The target is a fumarylacetoacetase-like C-terminal domain-containing protein from a Chloroflexota bacterium.

Target sequence: MQIITFQVHGRTRWGALQNGRAIDLNAVNDARGVLMYRAQSVLDFLHAGHAAWENARETLAWLGDREIPEGVFALADVKLFAPLPRPGKIMAIGLNYRDHARETGAAIPTKPILFAKFPSAVIGPYDTIRLHPDQTQRVDYEAELGVVIGKPASRVQRADALDYVFGYTVLNDVSARDIQKDKTYGNQWVRGKSLDTFCPMGPAITSHDEVADPQNLNVRASLNGTVMQNGTTREMIFDVATLIEYLSHGITLEPGDVIATGTPPGVGDARQPPVYLKAGDVIEIQIEGLGKLSNPVAD

Starting minibinder sequence: MSERRYGFAVKQRWKDYPREYFFELNSSRVKASSPRELLEKYPELKEFLTKADPYLGRVILLFVYIDEDGNYVVVSEEVLKE

Predicted structure:
Amino acid sequence: MQIITFQVHGRTRWGALQNGRAIDLNAVNDARGVLMYRAQSVLDFLHAGHAAWENARETLAWLGDREIPEGVFALADVKLFAPLPRPGKIMAIGLNYRDHARETGAAIPTKPILFAKFPSAVIGPYDTIRLHPDQTQRVDYEAELGVVIGKPASRVQRADALDYVFGYTVLNDVSARDIQKDKTYGNQWVRGKSLDTFCPMGPAITSHDEVADPQNLNVRASLNGTVMQNGTTREMIFDVATLIEYLSHGITLEPGDVIATGTPPGVGDARQPPVYLKAGDVIEIQIEGLGKLSNPVAD
Amino acid sequence: MSERRYGFAVKQRWKDYPREYFFELNSSRVKASSPRELLEKYPELKEFLTKADPYLGRVILLFVYIDEDGNYVVVSEEVLKE
């Protein structure tokens, strides 16, 4: 399933993206007339667990090509939001691709480097990344695989770790490099990564059953049509299962939490000469099987 | 004197996790007045709500109404899974 949050006819809804259609799963279930969970949001849906997730699959299978005017919309007629507009927390991993660590001049880490993005930074597909020119002059892109937690994970072993994943999404770990690397303030990573609009997410959450191997996905960023990053999740230093094991010791990962798993080489700050986002740019991130996340940039 | 709107809900939690979650069921057209009566009318419902998930802990089926302040009032309950 591809799970979305969207607005149509002035109302925010959640549901699925299928065959160019935005599907309000609650409205389709109401038309179907069966006794099922009634989730109010994607976050509620995640909290409800396997029974609700299986119900959603069954509802989509029942829907087929049926027309349900109050529950099935052409994708062009809706506004997509981030599939999870307010995640519980965003745990982000630095230097998790070998060649990205090298391009920054950093040593290859021996343990995951954890930082955070504040959930207030989340925006959806086609929303504008704001540059905050009063705060920063060096705004950069980072294409990242996002992992969406579906079950509470505490002290999880690597062998079981993927059982806790609901699915995957596309993230842009937008970064103010002058803030992030400001030695005057002790390298303000969380601030530099959490300015309003600095966490584009979407277009959907792709459920785990549709992703055969999260460690074998192409990850690509294009700036104004020029490919800037072109990597693969195979090159992660710490794979998704290892991250979940590591992060779940002492910190419970909750349904609706997101892990930003790191970025491949080709970030703008590491280029010669450096490239930063500017007003009028369009940054697009595409991950194999997860869709394309596109955001315009403005002051 | 006011007519109460009754319905069914589920209260559940994951194993070894303290937070409890509450979900309405799409039950507006169901004619039942207790969890036991609902389970008799929908015999597959218990398995559906409790499907073999090694991480799911306690699951409780609730018969509820909404009071004047918008709060759910539990009338009766049935424990489906410990």

All structures and outcomes here are computed predictions, plausible but untested by experiment.

Trial 1 makes the binder mutations Y17S and Y55W, and the pair is predicted to be tolerated, leaving the starting design as the incumbent. Both sit in loops. Tyr17 lies against target Pro152, Thr252 and Glu254 and hydrogen-bonds to the glutamate, whereas the short serine only grazes Pro152. Trp55 keeps the tyrosine's contact with target Lys151 but loses Tyr164. The contacts do not explain why these losses cost so little.

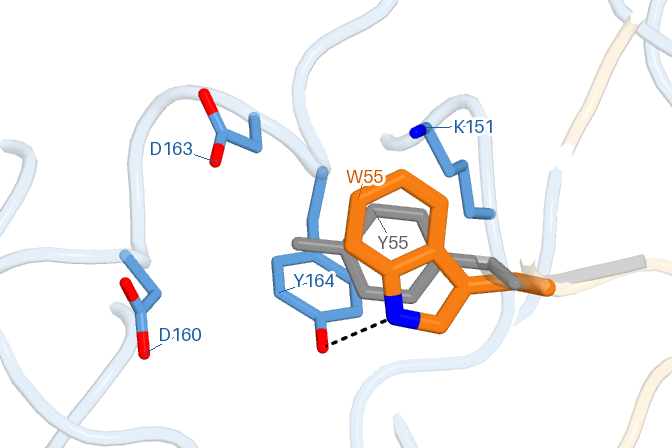
Y55W beside target Lys151, Asp163 and Tyr164, with the old side chain in gray, the new one in orange and target residues in blue. Dashes in these pictures mark polar contacts in a single prediction; the description keeps to bonds found in a majority of the models.

Trial 2 combines Q12I and W14Y in the binder's first strand. Predicted binding is stronger, and this variant becomes the incumbent. Gln12 hydrogen-bonds to target Tyr37 and the backbone of Ala48; isoleucine instead makes a nonpolar contact with Ala48. Tyr14 gives up the tryptophan's contacts with target Gly49 and Lys151, keeps Pro152 and adds a hydrogen bond to the His47 backbone. Either exchange could account for the gain.

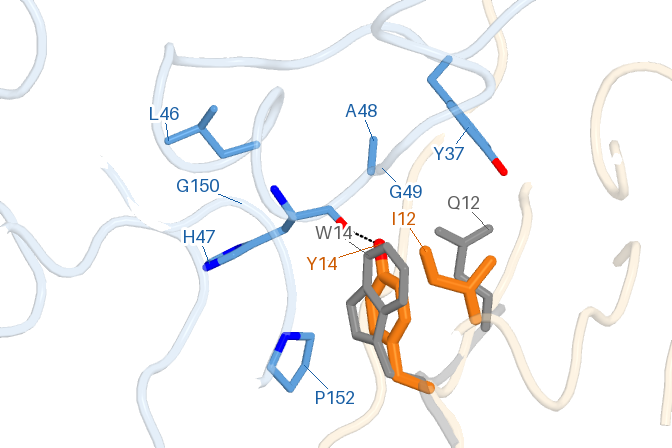
Q12I and W14Y near target Tyr37, His47, Ala48 and Pro152.

Trial 3, I12P with L38P, is predicted to be severely damaging. In the incumbent, Ile12 touches target Ala48, and Leu38, in the first helix, touches target Leu35. The variant cannot be placed reliably on the target. Proline lacks a backbone amide hydrogen and restricts the chain's geometry, so it may disrupt the strand, the helix or both.

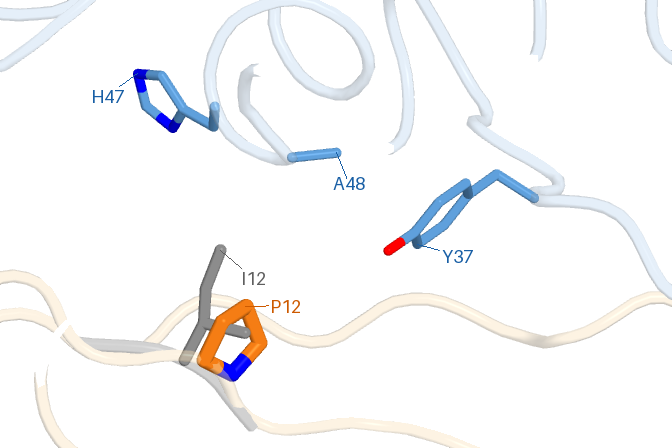
I12P with target Tyr37, His47 and Ala48.

Trial 4 introduces Y14L and Y17K and scores far below the incumbent. Both binder tyrosines rest on target Pro152, with Tyr14 also bonding to the target's His47 backbone and Tyr17 to its Glu254. The variant's binding mode is too uncertain to assign new contacts. Removing both rings may leave the proline poorly covered, a loss that a lysine near the glutamate apparently cannot offset.

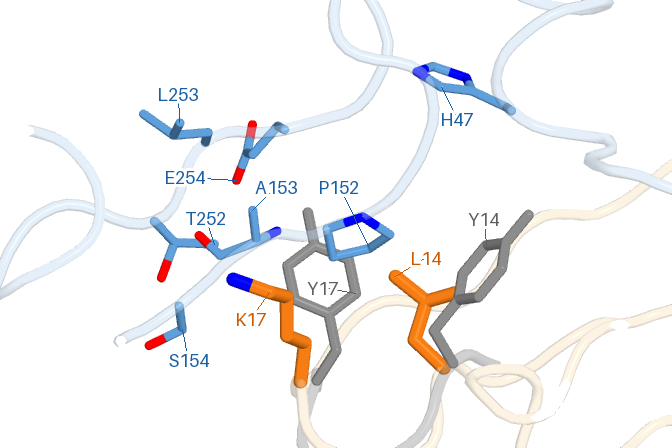
Y14L and Y17K, with the variant overlaid on the earlier design's pose, near target His47, Pro152 and Glu254.

In trial 5, L38V and D53W bring a large predicted loss. Binder Leu38 contacts target Leu35, while Asp53, in a binder loop, touches target His50 and forms a salt bridge with Lys151. No dependable arrangement of the new complex emerges. Valine is shorter than leucine and less suited to a helix, and tryptophan replaces a negative charge with bulk, so either could be responsible.

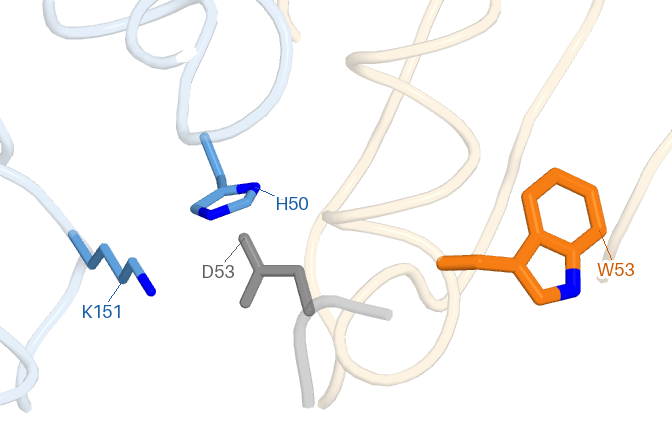
D53W beside target His50 and Lys151, with the variant superimposed on the earlier design's pose.

Trial 6 tests K51H alone, and predicted binding is essentially unchanged. This binder loop residue trades a contact with target Glu54 for one with target His50. One contact seems to be worth about as much as the other, and the incumbent keeps Lys51.

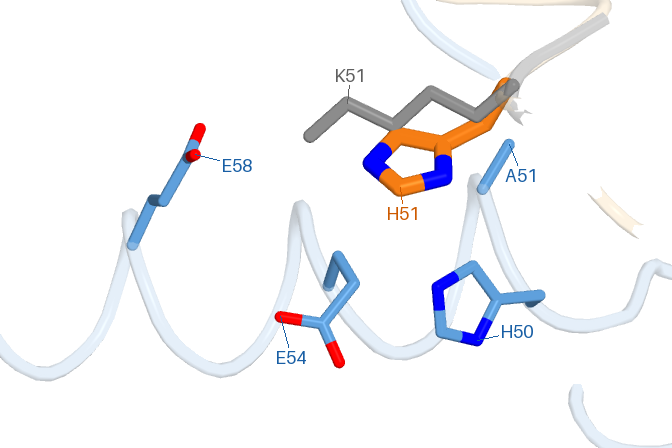
K51H among target His50, Ala51, Glu54 and Glu58.

Trial 7 pairs Y17R with K51R, and predicted binding is much weaker. Binder Arg17 stays on target Pro152 and forms a salt bridge with Glu254 but leaves Thr252. Binder Arg51 touches target His50 and pairs with Glu58. Elsewhere, binder Ile12 and Leu49 lose target Ala48 and Met36, respectively, and binder Tyr55 shifts its hydrogen bond from target Asp163 to Tyr164. Surface salt bridges compete with water and may not repay the lost nonpolar packing.

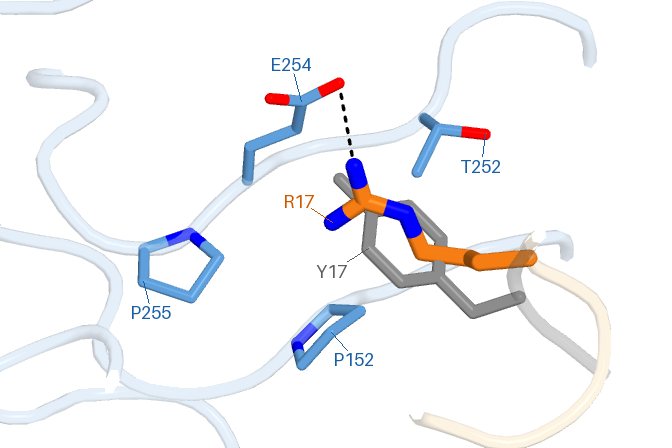
Y17R with target Pro152, Thr252 and Glu254.

Trial 8 makes F48H in the binder's second helix. It is predicted to be advantageous and joins Q12I and W14Y in the incumbent. Phenylalanine contacts target Met36 and Asn55, whereas histidine rests on target Ala51. Binder Tyr14 picks up target Lys151 but loses its bond to His47, and binder Tyr21 reaches target Pro255. Binder Val10 and Ile12 loosen from target Tyr37 and Ala48. A smaller, more polar ring may suit this site, although the scattered changes leave the mechanism uncertain.

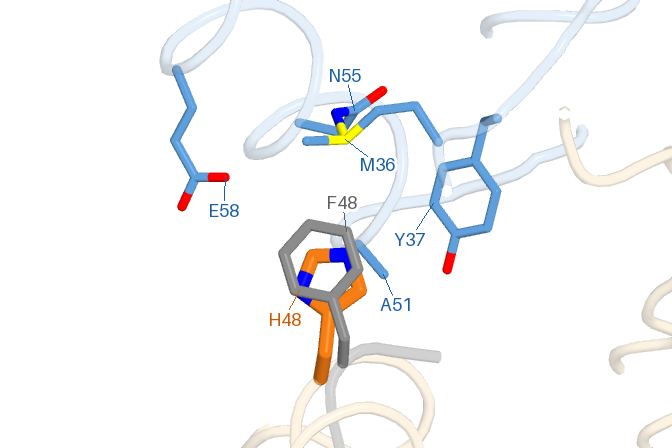
F48H near target Met36, Ala51 and Asn55.

Trial 9, L49K with D53E, scores far below the incumbent. Binder Leu49, in the second helix, lies against target Tyr37, and binder Asp53 engages target His50 and Lys151. Neither replacement holds a lasting contact with the target. Lysine probably fits poorly where leucine covers an aromatic ring, and glutamate, despite keeping the charge, does not keep the salt bridge. Their separate costs are unknown.

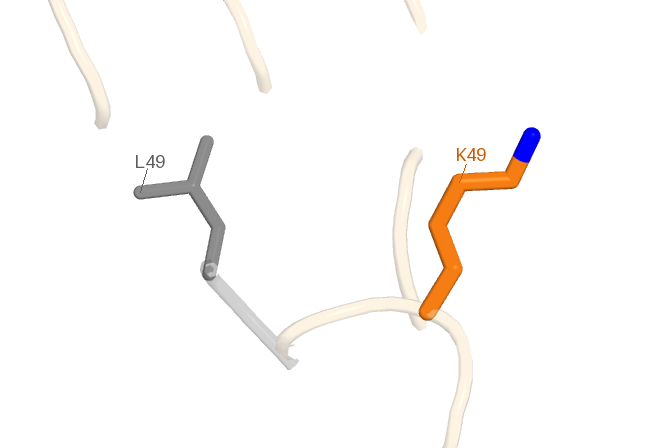
L49K, with the old binder overlaid on the new pose and no target residue near enough to draw.

Trial 10 makes Y21Q and N26I, with a large predicted loss. In the second strand, Gln21 keeps the tyrosine's contact with target His47 and adds a hydrogen bond to it, but loses Pro255. In the following loop, binder Asn26 hydrogen-bonds to target Asp30 and Arg38. Isoleucine preserves the backbone pairing with target Met36 and touches Arg38, but its side chain cannot form hydrogen bonds. The missing ring and the missing amide may both matter.

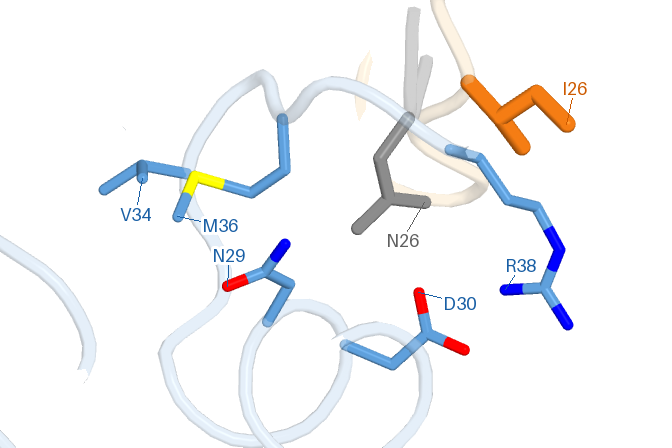
N26I beside target Asp30, Met36 and Arg38.

Trial 11 combines F23W with N26I, and predicted binding is weaker than the incumbent's. Trp23, in the second strand, covers target Tyr37 and Ala48 as phenylalanine does and adds a hydrogen bond to the Ala48 backbone, but binder Leu49 loses its packing against that tyrosine. Ile26 again lacks the asparagine's polar contacts. Its presence in both this loss and the previous one casts suspicion on N26I, though neither trial isolates it.

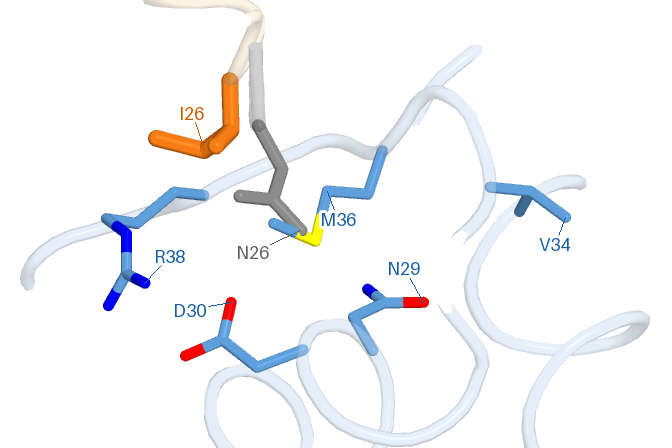
N26I with target Asn29, Asp30, Val34, Met36 and Arg38.

In trial 12, the single mutation Y55I is predicted to be damaging. Isoleucine still touches target Lys151 and Tyr164, but loses the tyrosine's packing and hydrogen bond with Asp163. Since tryptophan is tolerated here in trial 1, albeit alongside Y17S, a broad aromatic side chain may matter more than the hydroxyl itself.

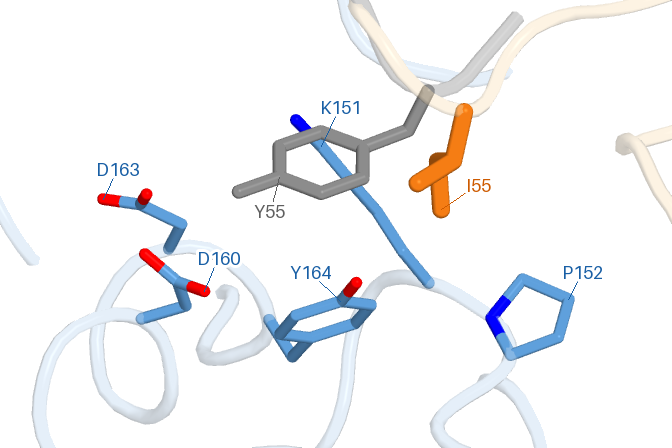
Y55I near target Lys151, Asp163 and Tyr164.

Trial 13 introduces I12V and L25F, and predicted binding is far weaker. Binder Ile12 only brushes target His47, Ala48 and Gly49, and the shorter valine has no persistent contact. Phe25, in a binder loop, touches target Leu35 and Tyr37 just as leucine does. The larger ring may fit awkwardly, but the contacts do not account for a loss this large.

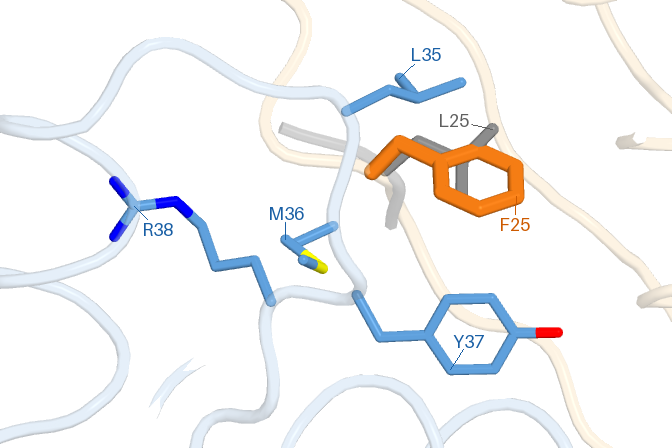
L25F beside target Leu35, Met36, Tyr37 and Arg38.

Trial 14 makes G7A and Y14W in the first strand, and a predicted gain makes this variant the incumbent. The restored Trp14 spans target Gly49, Lys151 and Pro152 and hydrogen-bonds to the His47 backbone, where Tyr14 touches only Lys151 and Pro152. Binder Val10 and Ile12 settle against target Tyr37, with Ile12 also reaching Ala48, while binder Leu25 and Leu38 leave target Leu35. Position 7 has no stable target contact before or after, but alanine may stiffen the strand, so the credit cannot be assigned to either mutation.

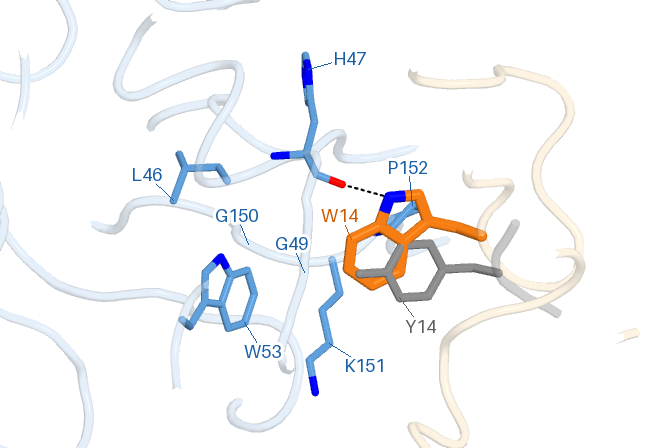
Y14W among target His47, Gly49, Lys151 and Pro152.

Trial 15 tests L49S, which scores below the incumbent. Serine keeps the backbone hydrogen bond to target Tyr37 and still touches that residue, but loses Met36. The neighboring binder His48 also loses its contact with target Val34 and its bond to the Leu35 backbone. Although binder Asp53 gains a salt bridge with target Lys151, leucine's nonpolar bulk seems more valuable, perhaps because it seats the helix against the target loop.

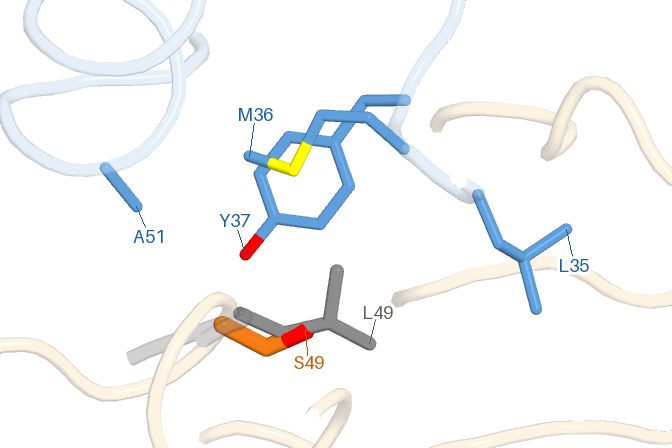
L49S with target Leu35, Met36, Tyr37 and Ala51.

The best design overall comes from trial 14. It carries G7A, Q12I and F48H, with position 14 back to tryptophan. Its predicted binding is far stronger than the starting design's, and its interface is modelled with confidence.

Final sequence: MSERRYAFAVKIRWKDYPREYFFELNSSRVKASSPRELLEKYPELKEHLTKADPYLGRVILLFVYIDEDGNYVVVSEEVLKE

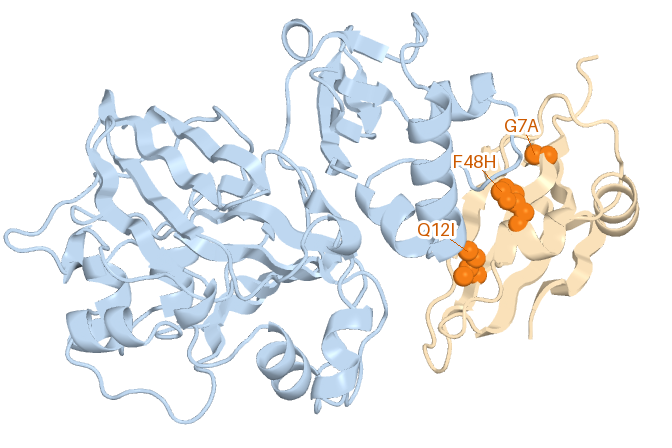
The whole final complex, with the target in pale blue, the binder in pale orange and side chains that differ from the start as orange spheres.

The predictions favor a binder that covers the target's Leu35, Met36 and Tyr37 with largely nonpolar side chains, here Val10, Ile12, Phe23, Leu25, Val30, Tyr42, Leu45 and Leu49. Binder Glu24 and Asn26 secure the same loop by backbone pairing with target Arg38 and Met36. Single mutations support histidine over phenylalanine at binder position 48 and leucine over serine at 49, while paired mutations suggest keeping a polar side chain at 26.

Around target His47, Lys151, Pro152 and Tyr164, the predictions favor aromatic residues, supplied by binder Trp14, Tyr17, Tyr21 and Tyr55, with Arg19 pairing with target Glu254 nearby. The evidence is most direct at position 55, where tyrosine outperforms isoleucine. Position 17 accepts serine in one pairing, whereas lysine and arginine there accompany large losses. Other changes to avoid, on the evidence of paired mutations only, are prolines in the first strand or helix, a charge at 49, larger side chains at 23 or 25, and replacement of Asp53. In these predictions, an added salt bridge or hydrogen bond seldom makes up for disturbed packing.